# Nanobody variants against a Bacillota transcriptional regulatory protein

The binder covers a patch of helices and adjoining loops on a transcriptional regulatory protein from Bacillota. Charged side chains dominate this surface, with leucines lying among them. Every structure and outcome described here is computed, and none has been measured.

Target sequence: MIWMPEEIELVLVEDDPMVMAVNAEFVTRVGGFKITGRATSGREAVELVKSLRPRLTVLDIYLPDLDGLQVLKRIRLEDLPTDVIMITAAHDADTIQELRRLGVVDYIIKPFKFQRIARALAQYREYTEKMASRCTLDQGDLDSLWCRKSGDECRPEENVLPKGLRQVTLRQILAFLAQEKREVSAEEVAEGIGLARVTARRYLEYLEKNGKVWLESRYGTIGRPLNKYRLTERNRG

Starting nanobody: QLQLVESGGGLVQAGGSMRLSCAASRNIDFLYQGWHRQAPGKQRELVAKILDDLTLYADSVKGRFTISRDNTKNTVYLQMNSLKVEDTAVYYCAAIPAGTYRRYWGQGTQVTVSS

Predicted starting complex, target first:
Amino acid sequence: MIWMPEEIELVLVEDDPMVMAVNAEFVTRVGGFKITGRATSGREAVELVKSLRPRLTVLDIYLPDLDGLQVLKRIRLEDLPTDVIMITAAHDADTIQELRRLGVVDYIIKPFKFQRIARALAQYREYTEKMASRCTLDQGDLDSLWCRKSGDECRPEENVLPKGLRQVTLRQILAFLAQEKREVSAEEVAEGIGLARVTARRYLEYLEKNGKVWLESRYGTIGRPLNKYRLTERNRG
Amino acid sequence: QLQLVESGGGLVQAGGSMRLSCAASRNIDFLYQGWHRQAPGKQRELVAKILDDLTLYADSVKGRFTISRDNTKNTVYLQMNSLKVEDTAVYYCAAIPAGTYRRYWGQGTQVTVSS
Repeated sequence: MIWMPEEIELVLVEDDPMVMAVNAEFVTRVGGFKITGRATSGREAVELVKSLRPRLTVLDIYLPDLDGLQVLKRIRLEDLPTDVIMITAAHDADTIQELRRLGVVDYIIKPFKFQRIARALAQYREYTEKMASRCTLDQGDLDSLWCRKSGDECRPEENVLPKGLRQVTLRQILAFLAQEKREVSAEEVAEGIGLARVTARRYLEYLEKNGKVWLESRYGTIGRPLNKYRLTERNRG
Repeated sequence: QLQLVESGGGLVQAGGSMRLSCAASRNIDFLYQGWHRQAPGKQRELVAKILDDLTLYADSVKGRFTISRDNTKNTVYLQMNSLKVEDTAVYYCAAIPAGTYRRYWGQGTQVTVSS
């Protein structure tokens, strides 16, 4: 049985119905969240957070009755245990410092694209999954959770892929190489799994640099050598 | 090391007034500060909290107690008026520094209201 993490209950707070619909679609597209309430005012937001007890509240700062900063202060004053991602048009340092003082987990400056809110939600989901899967965190787990904020990036045991490479595609290439049981060119890999030839070569070079595949240069008839790849003996398990 | 030191407690007659003070040992930014109390044989309960200009009071003290803060003295106060015998308790200062979410408690100060 595969362990599946529980969906994170979320309340959205936004007074504009079109913006609300867009934000709800963004949340749904990320996955792993359940929208349990939608508030169009600051007072409604406080009441919904009290009654629904969501793990996460996505809160727009600009609301008709209370600004979102006042909503956040009320949430903190009443010890309501919801995490908050703030959406704001404000760029000034005083407002940003106040949001940090009030303990938001992220803030998103308007206007924003899907990728910005997707990153915020994905990071929050990853954090909650790590906390939920362990009774006691070891030092490696804590370093992983904190590394994104330090100046130097941590080097965990997990593979850190270069930009432009995806773990899913990497697994597909490894499976293809294991299935072929012979040396293959980058072109053969590209055709086998539906990649551009340049893209397949980038993955294979990464795998070769990490010791997962062996590169052998071969000469056919006339012309330049043909690079062939195969899994190393250490990866036969 | 952050320490919270209460002062101002003691004995007072019912109907009287008293002001409690809580001084922090360091000048740091607090998310909020407040007062709790514990009567004999009962659980500790919230009395009042302050976050910036916002205040929250327990129903049992609303209208009689006032919480305030003096940021220049790094001190939070609880003004208690129209005291009742049931206000008798040990009063504790509590504070949460910004950014840490760790609650700190003072040692407590006894308030005794006699009839």

Numbering runs sequentially along each chain and follows no antibody scheme. One stretch of the target presents K73, R76, L77, E78 and D79, and another presents E98, R101, L102 and G103. The nanobody meets them with its three binding loops, CDR1, CDR2 and CDR3. Each variant is built on, and compared with, the best design so far, called the incumbent.

## 1. G99K and Y101P

Carrying G99K and Y101P, the binder is predicted to bind worse than the incumbent. In the starting CDR3, G99 grazes target R101, and Y101 hydrogen-bonds to the backbone of target G103. The variant cannot be placed reliably, so its contacts are unknown. Proline cannot make that hydrogen bond, and lysine brings positive charge near an arginine, so either substitution could be responsible. Neither is kept.

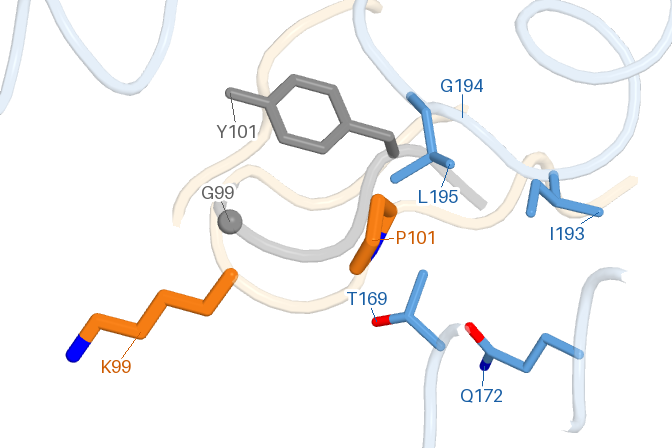
G99K and Y101P with target T169, Q172, I193, G194 and L195, showing old side chains in gray, new ones in orange and target residues in blue. In every panel, a dashed line is a polar contact in that particular model; the text counts only contacts that most of the models share.

## 2. K49Y and L54D

What K49Y and L54D do is reduce predicted binding. In CDR2, K49 forms a salt bridge with target D79 and a hydrogen bond to the backbone of target L77, while L54 rests against target K73. No dependable pose emerges for the variant. Losing the salt bridge is a plausible cost, but it cannot be separated from losing the leucine. The starting design stays.

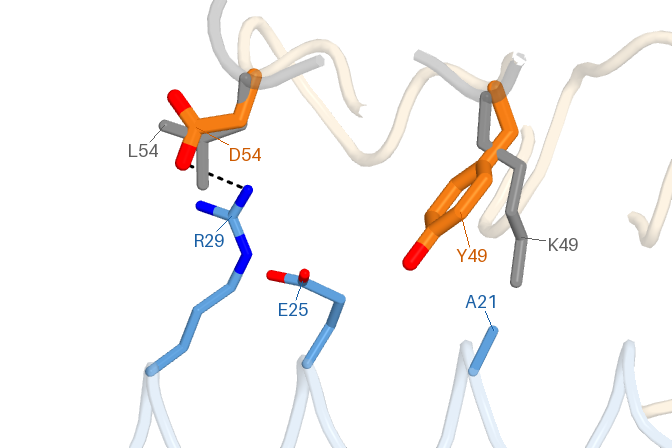
K49Y and L54D with target A21, E25 and R29.

## 3. I96L

Due to I96L, the modelled interaction is reinforced. Neither side chain at this CDR3 position keeps a steady contact with the target. The pose shifts, bringing binder L31 against target R101, and binder Y101 loses its hydrogen bond to target G103. The benefit is presumably indirect, perhaps through loop shape. This variant becomes the incumbent.

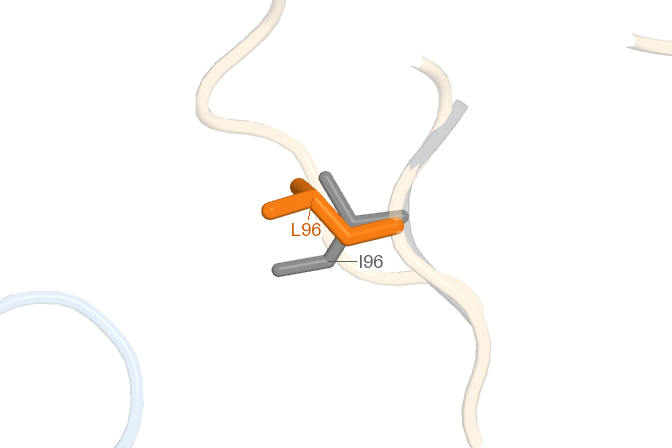
I96L, with no target residue near enough to draw.

## 4. L31D

With L31D, predicted affinity is greatly diminished. In CDR1, L31 lies against target R101 and L102, whereas the aspartate variant has no trustworthy placement. A nearby arginine might seem to invite an acid, but aspartate gives up nonpolar surface and is costly to shield from water, which probably matters more here. Leucine stays.

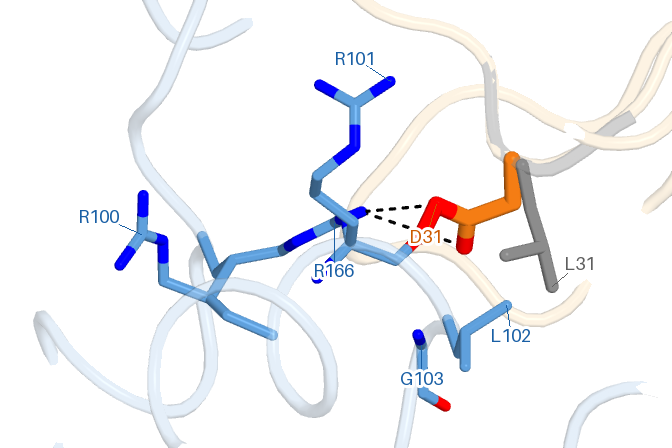
L31D with target R100, R101, L102, G103 and R166.

## 5. D29I

D29I leaves the nanobody a stronger predicted binder. In CDR1, D29 both touches target R101 and forms a salt bridge with it, and isoleucine keeps only the packing. As the pose adjusts, binder Y32 settles against target D79 and binder L51 against target L102, while binder L31 leaves target R101.

An exposed salt bridge often contributes little because water competes for both charges, so packing along the arginine may be worth more. D29I joins I96L in the incumbent.

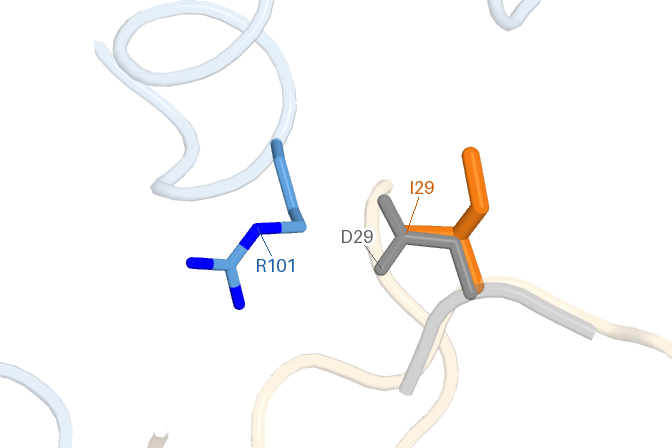
D29I with target R101.

## 6. L56M and Y101W

Consider L56M and Y101W: computed affinity is essentially neither raised nor lowered. In CDR2, L56 contacts target L77, and in the shifted pose methionine also reaches target E78. In CDR3, Y101 has no steady partner, whereas tryptophan meets target E233, outside the main patch. Extra contacts need not bring a predicted gain, and neither substitution is carried forward.

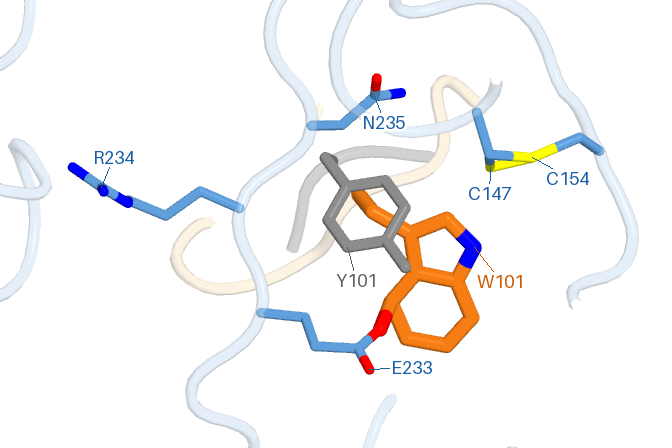
Y101W with target C147, C154, E233, R234 and N235.

## 7. D53Q

Carrying D53Q, the binder is expected to bind worse than the incumbent. In CDR2, D53 only brushes target Q70, and glutamine holds no steady contact. The pose moves, and the backbone hydrogen bond from binder F30 to target R101 disappears. The aspartate may therefore help position the loops, and it is retained.

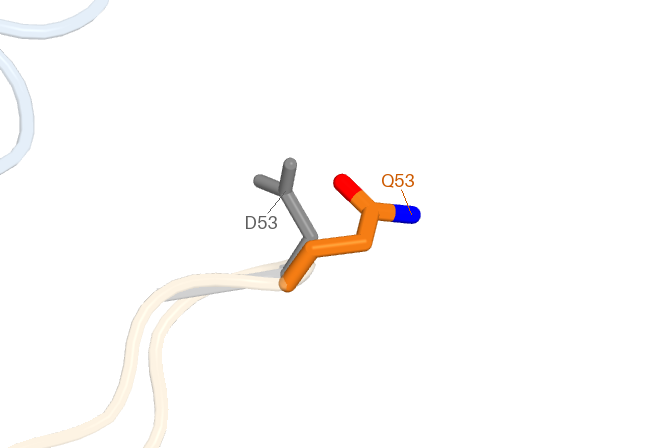
D53Q, with no target residue within drawing distance.

## 8. T55D

What T55D does, basically, is leave predicted binding as it was. Although the pose shifts, both threonine and aspartate at this CDR2 position merely skim target L77. The added charge probably remains in water, where it costs little. The incumbent is unchanged.

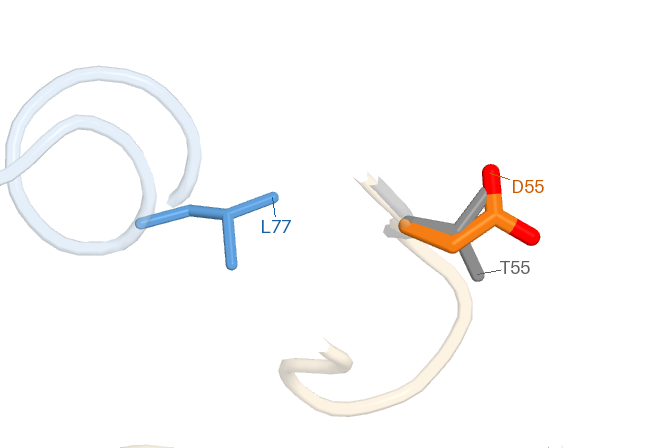
T55D with target L77.

## 9. L56H

Due to L56H, the modelled interaction is severely undermined. Binder L56 makes a leucine-to-leucine contact with target L77, and with histidine the complex has no reliable pose. Methionine is tolerated here alongside Y101W, which suggests that a flexible, nonpolar chain suits this spot better than a polar ring. L56 stays.

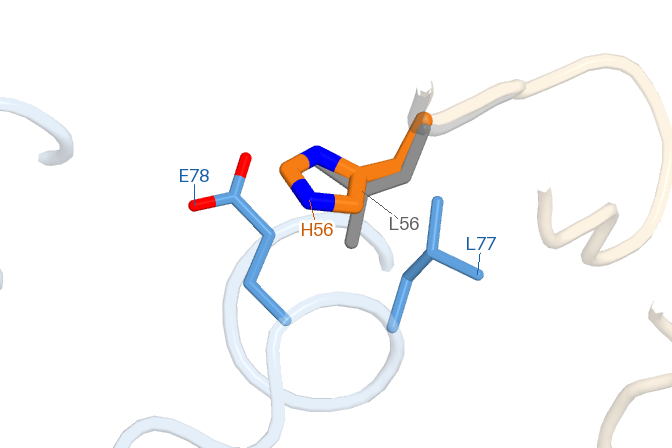
L56H with target L77 and E78.

## 10. L31Y and L54I

With L31Y and L54I, predicted affinity is sharply diminished. In the incumbent, L31 sits against target R76 and L102, and L54 against target K73 and R74. The variant's placement is too uncertain to assign contacts. Tyrosine may be too bulky, or isoleucine's branch near the backbone may fit poorly, but the pair does not reveal which. Both are dropped.

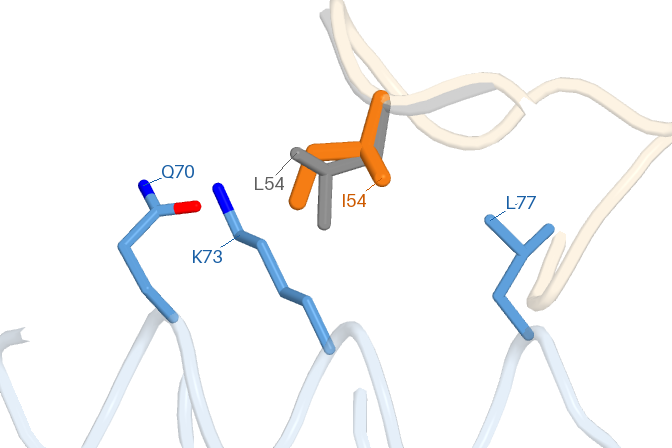
L54I with target Q70, K73 and L77.

## 11. I50W and L54Y

I50W and L54Y leave the nanobody a much weaker predicted binder. In CDR2, I50 scarcely reaches target L77, while L54 lies along target K73 and R74. No convincing pose is found with the two aromatic rings, either of which could crowd the loop. The incumbent stands.

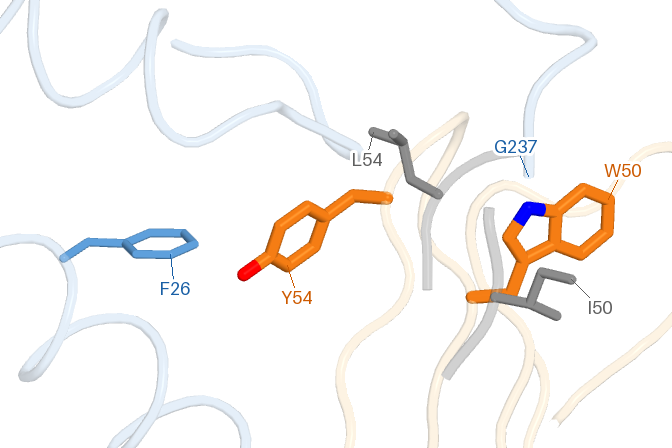
I50W and L54Y with target F26 and G237.

## 12. I50T

Consider I50T: relative to the incumbent, computed affinity is greatly lowered. The variant cannot be positioned with confidence, and the faint contact between binder I50 and target L77 hardly explains so large an effect. Isoleucine may support CDR2 from within, a job that the smaller, polar threonine would do poorly. I50 is retained.

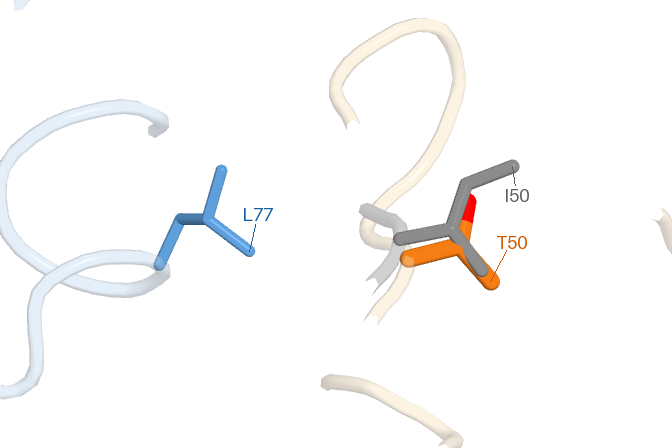
I50T with target L77.

## 13. P97V and Y101F

Carrying P97V and Y101F, the binder is predicted to bind better than the incumbent. In CDR3, position 97 has no steady target contact before or after. Binder Y101 also lacks one, but phenylalanine nestles against target R76 and G103, and the shifted pose brings binder Y32 against target R76.

Removing the hydroxyl may make the ring easier to bury, and replacing proline may let the loop rearrange. Neither substitution is tested alone, and both enter the incumbent.

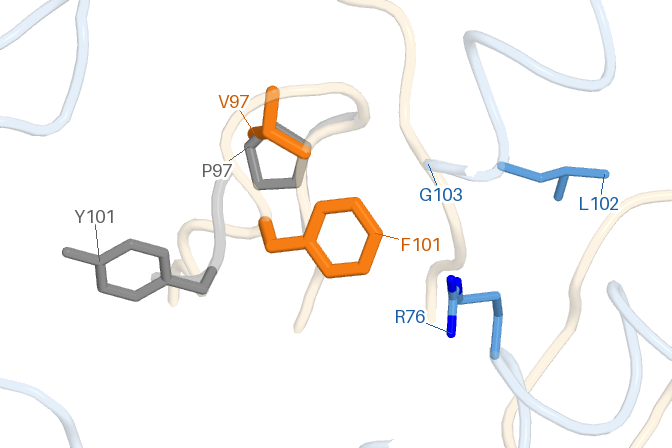
P97V and Y101F with target R76, L102 and G103.

## 14. L31Q

What L31Q does is reduce predicted binding. Glutamine preserves leucine's packing against target R76 and L102 and adds hydrogen bonds with target R101 that involve backbone atoms. However, binder Y32 loses its contact with target R76. That loss, together with the cost of stripping water from an amide, may outweigh the new bonds. Leucine is kept.

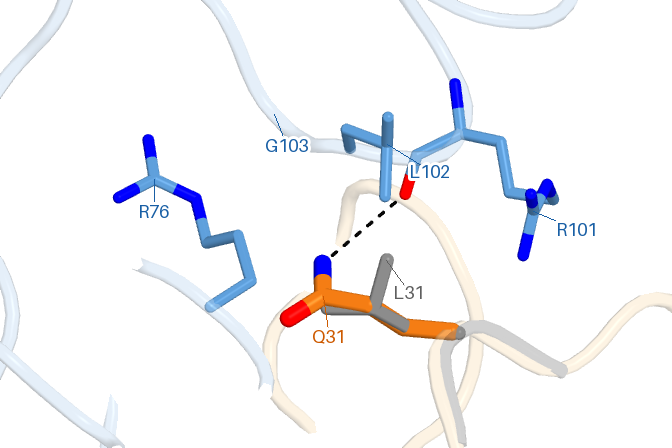
L31Q with target R76, R101, L102 and G103.

## The resulting design

The best design overall is variant 13, which carries D29I, I96L, P97V and Y101F. It is predicted to bind far better than the start, although confidence in its modelled interface is only moderate.

Final sequence: QLQLVESGGGLVQAGGSMRLSCAASRNIIFLYQGWHRQAPGKQRELVAKILDDLTLYADSVKGRFTISRDNTKNTVYLQMNSLKVEDTAVYYCAALVAGTFRRYWGQGTQVTVSS

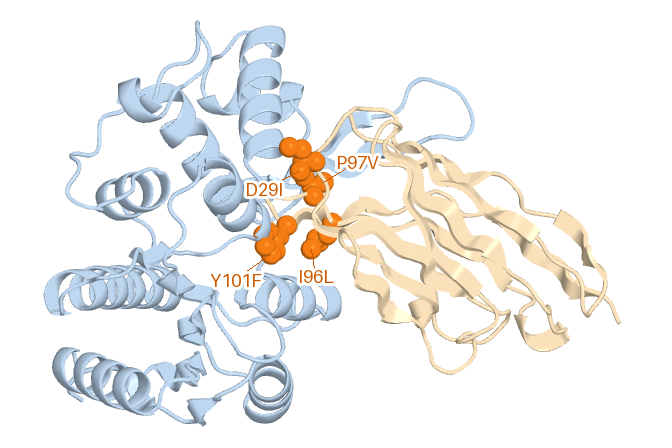
The whole final complex, with the target pale blue, the binder pale orange, and D29I, I96L, P97V and Y101F as orange spheres.

## What this target wants from a binder

The predictions favor nonpolar packing flanked by charge pairs. Binder leucines 31, 51, 54 and 56 together cover target L77 and L102 and the neighboring K73, R74 and R76. Binder I29 rests on target R101, and the aromatic rings of binder Y32 and F101 meet target R76.

On the polar side, target D79 takes salt bridges from binder K49 and R103 and a hydrogen bond from binder Y32. Binder D52 pairs with target K73 and R101, despite the like charge of target E98 nearby, and binder F30 adds a backbone hydrogen bond to target R101. These roles come from the modelled structure and are not tested individually.

The predictions also favor I50, D53 and L96 in the binder, although they touch the target little or not at all. They argue against polar or charged replacements for binder L31, histidine at 56 and threonine at 50. Changes at binder positions 49 and 54 call for caution too, though they are tried only in pairs.